# Shaping a nanobody against a bacterial virulence protein

The target is a bacterial virulence protein, or possibly one domain of it. The nanobody's site spans two helical stretches and the loops and strands beside them.

Target sequence: MSLFIDHVVITVTDINKSIHFYSNILGMELQEFLSTTDNEKRKSLKFGTQKINLHEASKPFKPHAHNPLPGTMDICFLSEINVNDWIKIFDKFDIKIEDGPVIKTGANGTIKSIYVRDPDKNLIEISNQNY

Starting nanobody: QVQLVESGGGVVQPGRSLRLSCAASGFTISYAYMGWYRQAPGKQRELVASIEGADGNTNYADSVKGRFTISRDNSKNTMYLQMNSLKPEDTAVYYCATPKVDLKLGKLQEHWGQGTQVTVSS

Predicted complex (target, then binder):
């Protein structure tokens, strides 16, 4: 039986700021749906074959992580967009590059990475495979 | 699909006012960076005013500060440009635009409206 990540959850302080970062800046598709469990609107950010579900820190949906807190995520996205072009995009939106470009080891070999913070200071790594 | 439609342009005398509208569909403007641009004949398109998505911060070109005001109505998904004390130098086609990363195209994509003409003349 194969296993793949379908989605992860991030807990956010200001959902509008998070949507701006992940959808407008990172290019993910915002999706809204009604939960079959509590009939409340939920928001997710789709990219490729995966998504990020957004939980508000003031009222995280159950079930949730043991500590559903903002700023606890550290995640790497592989991108076909060159990291130098990502640097230009982040500069346009006044997002500081915290580190990189630097060489790292990814799941499938060497990657070239830059690091930024999202609105809740989650660590976001954006990388090119096989630089 | 992202669509932007400008309206409210026209011919006016110097010193008068116009209000431009940019109706957006295919996305929610309250999350987006959006801008008003203008292009006079024979000149490059220039930024006039912008509004930041999350915090609503605004920016203006020096040539329009104090005369133009950008705003939005999130309930109507519409951005506005209030243009007061119009001058002949403001004559141009006015466009609204929003940048968004397009992961399929692999680049930052500028989405533009068709433009609306503003002519300031005696």
């Amino acid at each position: 039986m194969s296993l793949f990540i379908d989605h992860v959850v991030i807990t956010v302080t200001d959902i509008n700021k998070s949507i701006h970062f992940y959808s407008n800046i990172l290019g993910m598709e915002l999706q809204e749906f009604l939960s079959t469990t509590d009939n409340e609107k939920r928001k997710s950010l789709k990219f490729g074959t995966q998504k990020i579900n957004l939980h508000e820190a003031s009222k995280p949906f159950k079930p949730h992580a043991h500590n559903p807190l903002p700023g606890t995520m550290d995640i790497c996205f592989l991108s076909e967009i060159n990291v130098n072009d990502w640097i230009k995009i982040f500069d346009k939106f006044d997002i500081k590059i915290e580190d990189g470009p630097v060489i790292k080891t990814g799941a499938n070999g060497t990657i070239k990475s830059i690091y930024v913070r999202d609105p809740d200071k989650n660590l976001i790594e954006i990388s090119n495979q096989n630089y | 699909q992202v669509q932007l439609v400008e309206s409210g342009g026209g011919v006016v005398q110097p010193g008068r006012s116009l209000r431009l509208s940019c109706a957006a569909s295919g996305f929610t403007i309250s999350y987006a960076y959006m801008g008003w641009y203008r292009q006079a004949p024979g000149k490059q398109r220039e930024l006039v005013a912008s509004i930041e998505g999350a915090d609503g911060n605004t920016n203006y070109a020096d040539s329009v500060k104090g005369r133009f005001t950008i705003s939005r109505d999130n309930s109507k998904n519409t951005m506005y440009l209030q243009m007061n004390s119009l001058k002949p130098e403001d004559t141009a086609v006015y466009y609204c635009a929003t940048p968004k990363v397009d992961l399929k195209l692999g680049k930052l994509q500028e989405h533009w409206g068709q433009g609306t003409q503003v002519t300031v003349s005696s």

All structures and outcomes here are computed predictions, and no binding has been measured. Residues are numbered sequentially along each chain, not by an antibody scheme. Each variant is built on the running best and compared with it.

## CDR3 at the end of a target helix

Binder Val101 makes a backbone hydrogen bond with target Asn24 and rests against Ile25, Leu26, Gly27, Trp86 and Ile89. Does V101T weaken binding?

No, it is predicted to strengthen it, and this variant becomes the running best. Threonine keeps the Asn24 bond, loses Ile89 and adds a hydrogen bond to the target's Ile25 backbone. It probably helps by offering a hydroxyl within valine's compact shape.

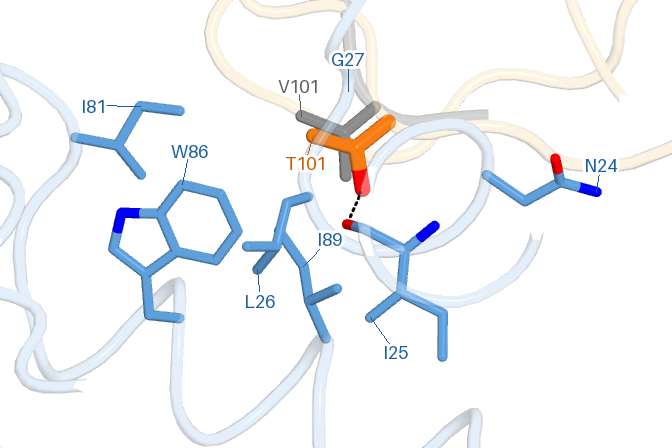
V101T beside target Asn24, Ile25 and Trp86, with the old side chain gray, the new one orange and target residues blue. In every panel, a dashed line is a polar contact in that particular model; the description keeps to bonds found in a majority of the models.

Binder Thr101 now bonds to target Asn24 and Ile25. How would T101I change the interaction?

It would weaken it greatly, in the prediction, and no reliable binding arrangement emerges. Isoleucine lacks the hydroxyl, but so does valine, so the extra bulk is a likely culprit.

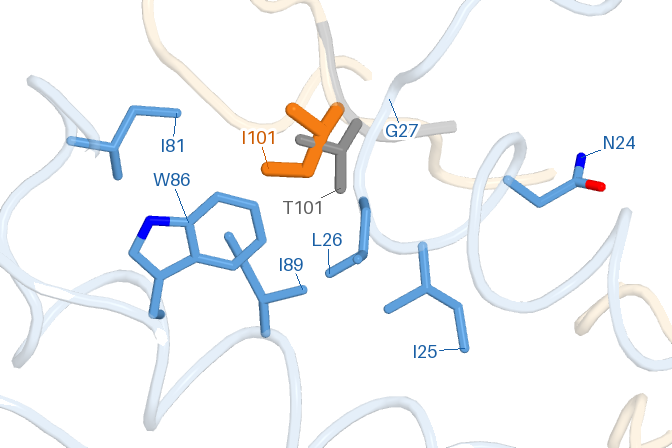
T101I among target Ile25, Leu26, Trp86 and Ile89.

Binder Thr28 touches target Asn16 and Ile19, Lys100 meets target Ser23 and Asn24, and Leu103 lies against target Gly27 and Trp86. Does the T28Q/K100Q/L103I variant hold on more tightly?

Seemingly not; its predicted grip loosens sharply, leaving its placement uncertain. Any of the three substitutions could be responsible.

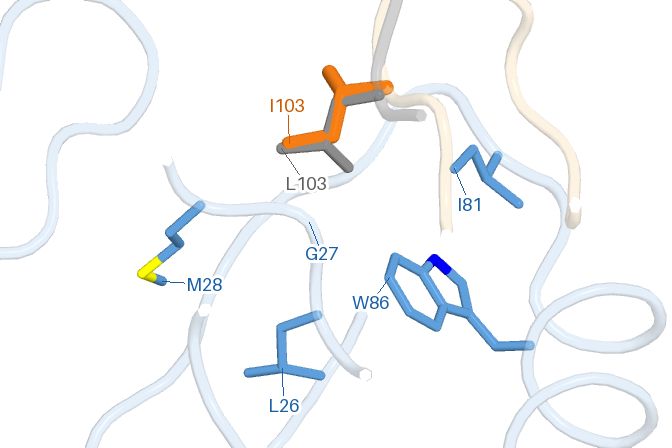
L103I near target Gly27 and Trp86.

## CDR1 and CDR3 along the same helix

Binder Phe27 leans on target Asn24. Should you expect F27P to boost binding?

No, expect little change, so the running best stands. Proline finds no lasting contact and the nanobody shifts: its Tyr31 trades target Asp14 and Lys17 for Leu30 and Lys43, while its Tyr33 reaches target His20. The gains may offset the losses.

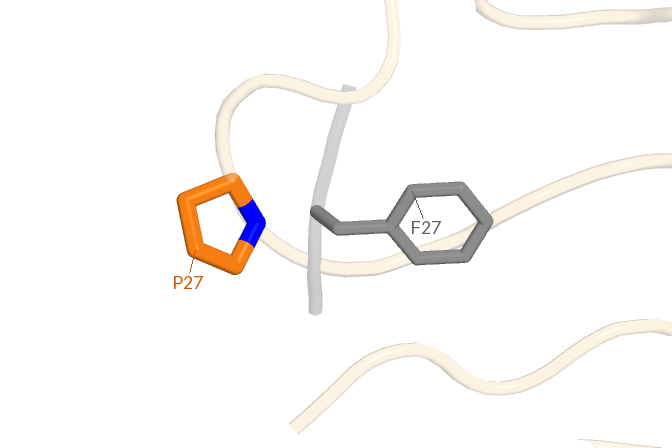
F27P, with the old binder laid onto the new pose and no target residue close enough to draw.

Binder Thr101 nestles against the target's Asn24 to Gly27 stretch and Trp86. If T101H were made, would you call the result a stronger or weaker binder?

Far weaker, as modelled, with no dependable pose. As with isoleucine, the side chain may be too large for this niche.

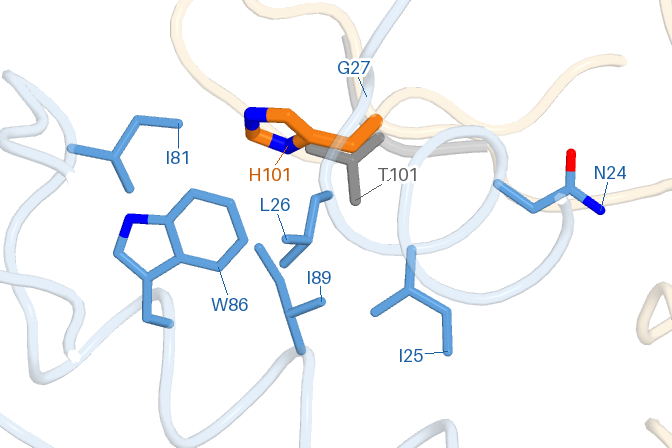
T101H beside target Asn24, Ile25 and Trp86.

Binder Tyr31 hydrogen-bonds to target Asp14 and His20 and touches Asn16 and Lys17. Binder Gly26 only grazes target Ser23 and Leu30, as binder Ala32 does target His20 and Asn24. Does G26V/Y31W/A32N disrupt the association?

Yes, the predicted association suffers. Trp31 and Asn32 both meet target His20, while Val26 has no steady partner. Losing tyrosine's other contacts may explain the decline, though the substitutions are not separated.

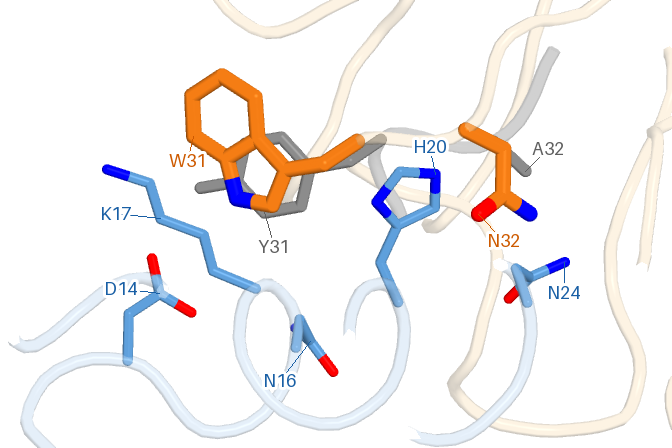
Y31W/A32N near target Asp14, Asn16, Lys17 and His20.

Binder Thr28 and Ser30 both touch target Asn16, and Thr101 bonds to target Asn24 and Ile25. Does T28S/S30R/T101S weaken binding?

Yes, severely in the prediction, with no convincing complex. Serine retains a hydroxyl, so Thr101's methyl may matter too, but the bulky arginine or the change at 28 could equally be to blame.

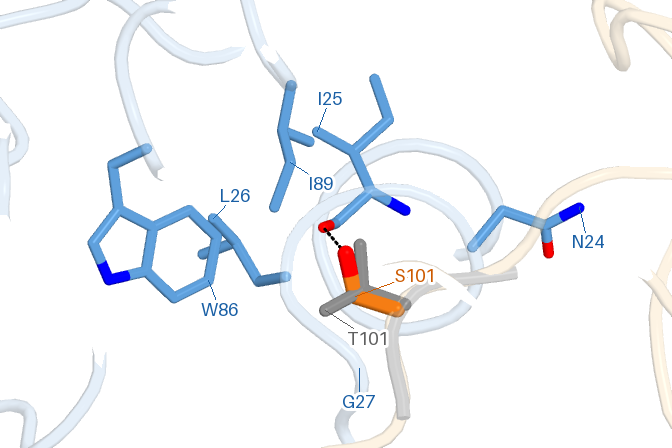
T101S among target Ile25, Leu26 and Trp86.

## The flanks of CDR3 and the second helix

Binder Lys100 bonds to the backbone of target Ser23 and touches Asn24, while Gly106 skims target Ile81. How would K100D/G106R change the interaction?

It would be expected to weaken it drastically, and the pose becomes uncertain. Aspartate's side chain cannot donate a hydrogen bond as lysine's can, and arginine might crowd the loop. Either could contribute.

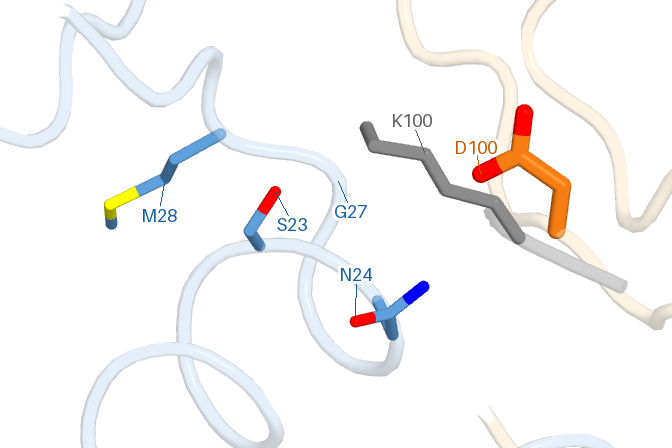
K100D beside target Ser23 and Asn24.

Binder Tyr31 engages target Asp14, Asn16, Lys17 and His20, Gly106 brushes target Ile81, and Leu108 covers target Lys92 and Phe93. Does the Y31T/G106D/L108G variant hold on more tightly?

Seemingly not; its modelled grip is far looser, with no settled placement. Shrinking two large side chains plausibly strips packing from both sides of the site, and the added charge may also count.

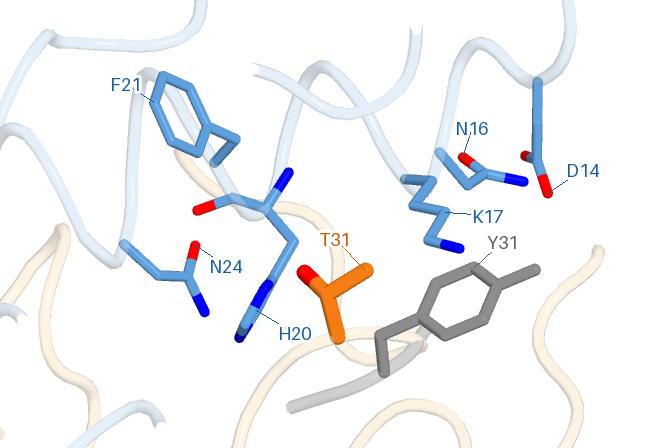
Y31T, laid onto the earlier design's pose, near target Asp14, Asn16 and His20.

Binder Tyr33 makes only glancing contact with target Phe93 and Asp94, as Gly106 does with target Ile81. Should you expect Y33L/G106Q to boost binding?

Yes, a boost is predicted, and both substitutions join the running best. Leu33 settles against target Lys92 and Phe93, while Gln106 hydrogen-bonds to target Glu80 and rests on Ile81. Leucine suits nonpolar surface and an amide suits a carboxylate, so either or both may help.

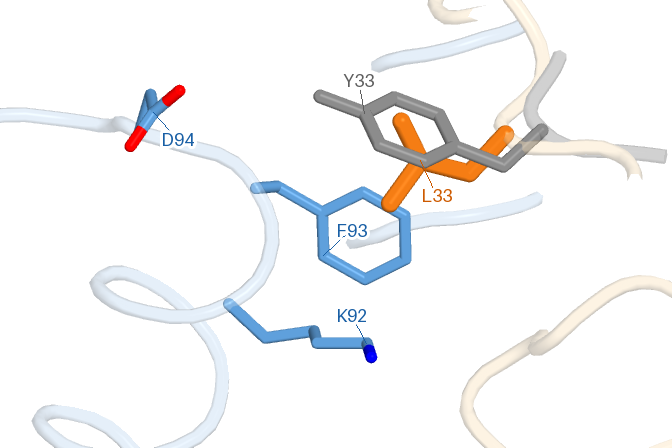
Y33L beside target Lys92, Phe93 and Asp94.

Binder Thr28 now only grazes the target around Asn16, Pro99 sits on target Phe93, and Leu103 on target Gly27 and Trp86. With T28S/P99A/L103I, would you call the result stronger or weaker?

Much weaker, by prediction, and without a trustworthy pose. Both variants containing L103I fare badly, suggesting that leucine's shape matters, although neither isolates it.

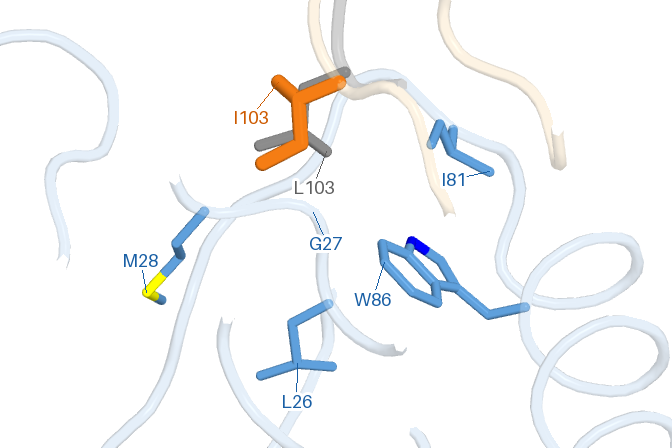
L103I near target Gly27, Ile81 and Trp86.

Binder Pro99 contacts target Phe93, and Gln106 engages target Glu80 and Ile81. Does P99A/Q106G disrupt the association?

Yes, the computed association weakens. Ala99 hardly reaches the target, and Gly106 gives up the Glu80 bond. Those losses, or a floppier loop, could account for it.

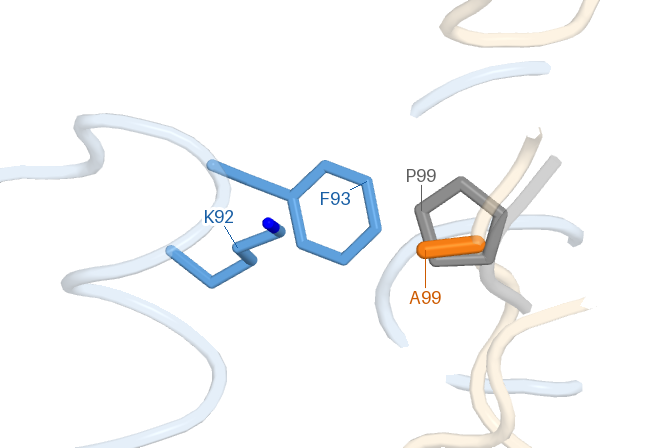
P99A beside target Lys92 and Phe93.

## The three loops around the site

Binder Ser30 touches target Asn16, Glu52 sits near the similarly charged target Asp94, and Ala54 has no steady partner. Does S30L/E52N/A54P weaken binding?

No, predicted binding strengthens, making this the running best. Binder Leu30 keeps the Asn16 contact, Asn52 brushes target His20, and Pro54 lies against target Asn16, Lys17 and His20. Binder Tyr31 moves its side-chain hydrogen bond from target Asp14 to Lys43. Added packing and relief of charge repulsion are both plausible causes.

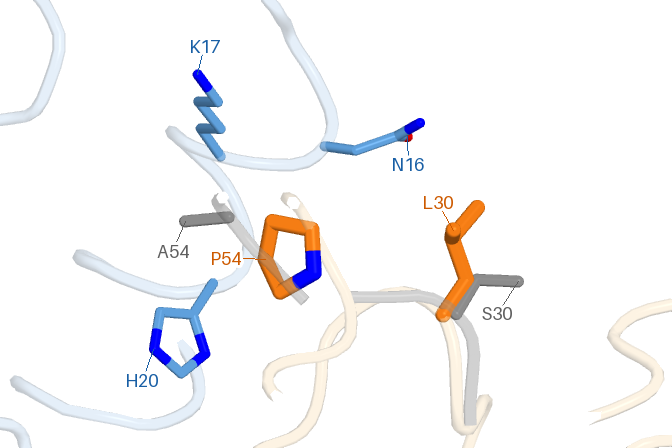
S30L/A54P near target Asn16, Lys17 and His20, with the old binder laid onto the new pose.

Binder Pro99 rests on target Lys92 and Phe93, Leu103 on target Gly27 and Trp86, and Glu110 forms a salt bridge with target Lys92. How would P99Q/L103K/E110L change the interaction?

It would weaken it profoundly, as modelled, leaving no credible pose. Polar side chains replace two nonpolar ones and the salt bridge loses its acid, any of which could be costly.

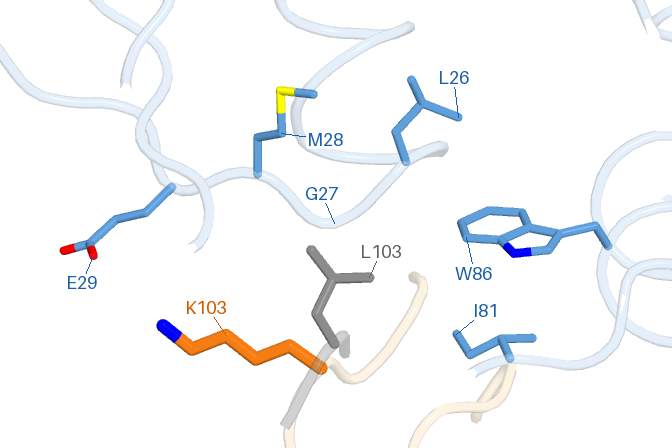
L103K near target Gly27 and Trp86.

Binder Tyr31 lies across target Asn16, Ile19 and Leu30 and bonds to His20 and Lys43. Does the Y31N variant hold on more tightly?

Seemingly not; its predicted grip loosens. Asparagine keeps the backbone bond to target His20, touches Ile19 and bonds to Asn16, but loses Leu30 and Lys43. It is probably too short to span this patch.

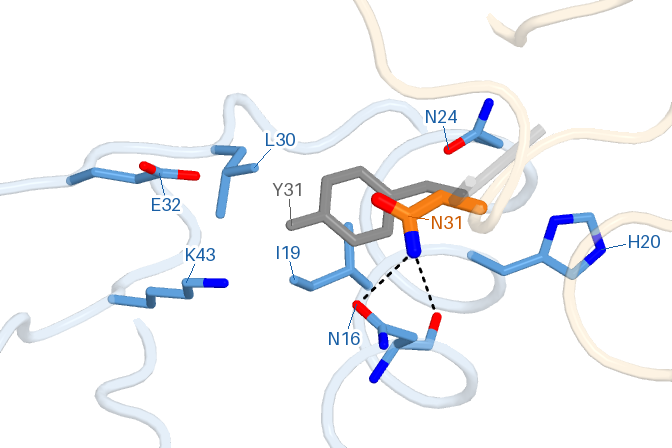
Y31N among target Asn16, Ile19, His20, Leu30 and Lys43.

## The whole interface

The best design overall carries S30L/Y33L/E52N/A54P/V101T/G106Q. It is predicted to bind far better than the start, with a confidently modelled interface.

Final nanobody: QVQLVESGGGVVQPGRSLRLSCAASGFTILYALMGWYRQAPGKQRELVASINGPDGNTNYADSVKGRFTISRDNSKNTMYLQMNSLKPEDTAVYYCATPKTDLKLQKLQEHWGQGTQVTVSS

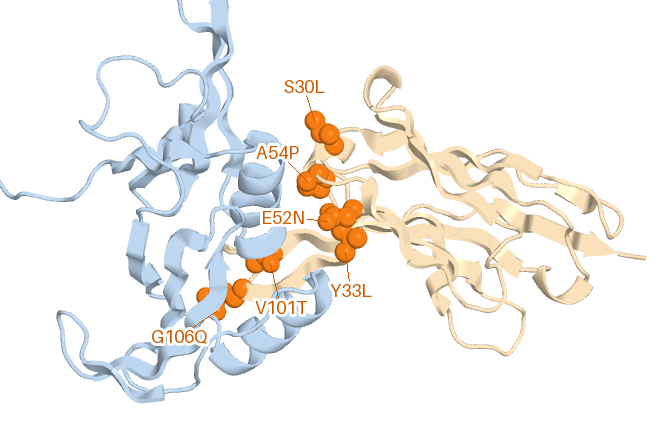
The final complex, with the target pale blue, the binder pale orange and side chains that differ from the start as orange spheres.

The predictions favor a compact, hydrogen-bonding threonine at binder position 101, against the target's exposed backbone, and a long aromatic side chain with a polar tip, tyrosine, at 31. Single substitutions support both preferences.

Less certainly, since these positions change only in groups, they favor nonpolar binder residues: Leu33, Pro99 and Leu108 around target Phe93, Leu103 on target Trp86, and Pro54 by target His20. The preferred polar partners are binder Lys100 for target Ser23, Gln106 for target Glu80 and Glu110 for target Lys92, with a neutral residue at binder position 52.

The predictions argue against enlarging binder position 101, shortening 31, or replacing several of CDR3's established contacts at once.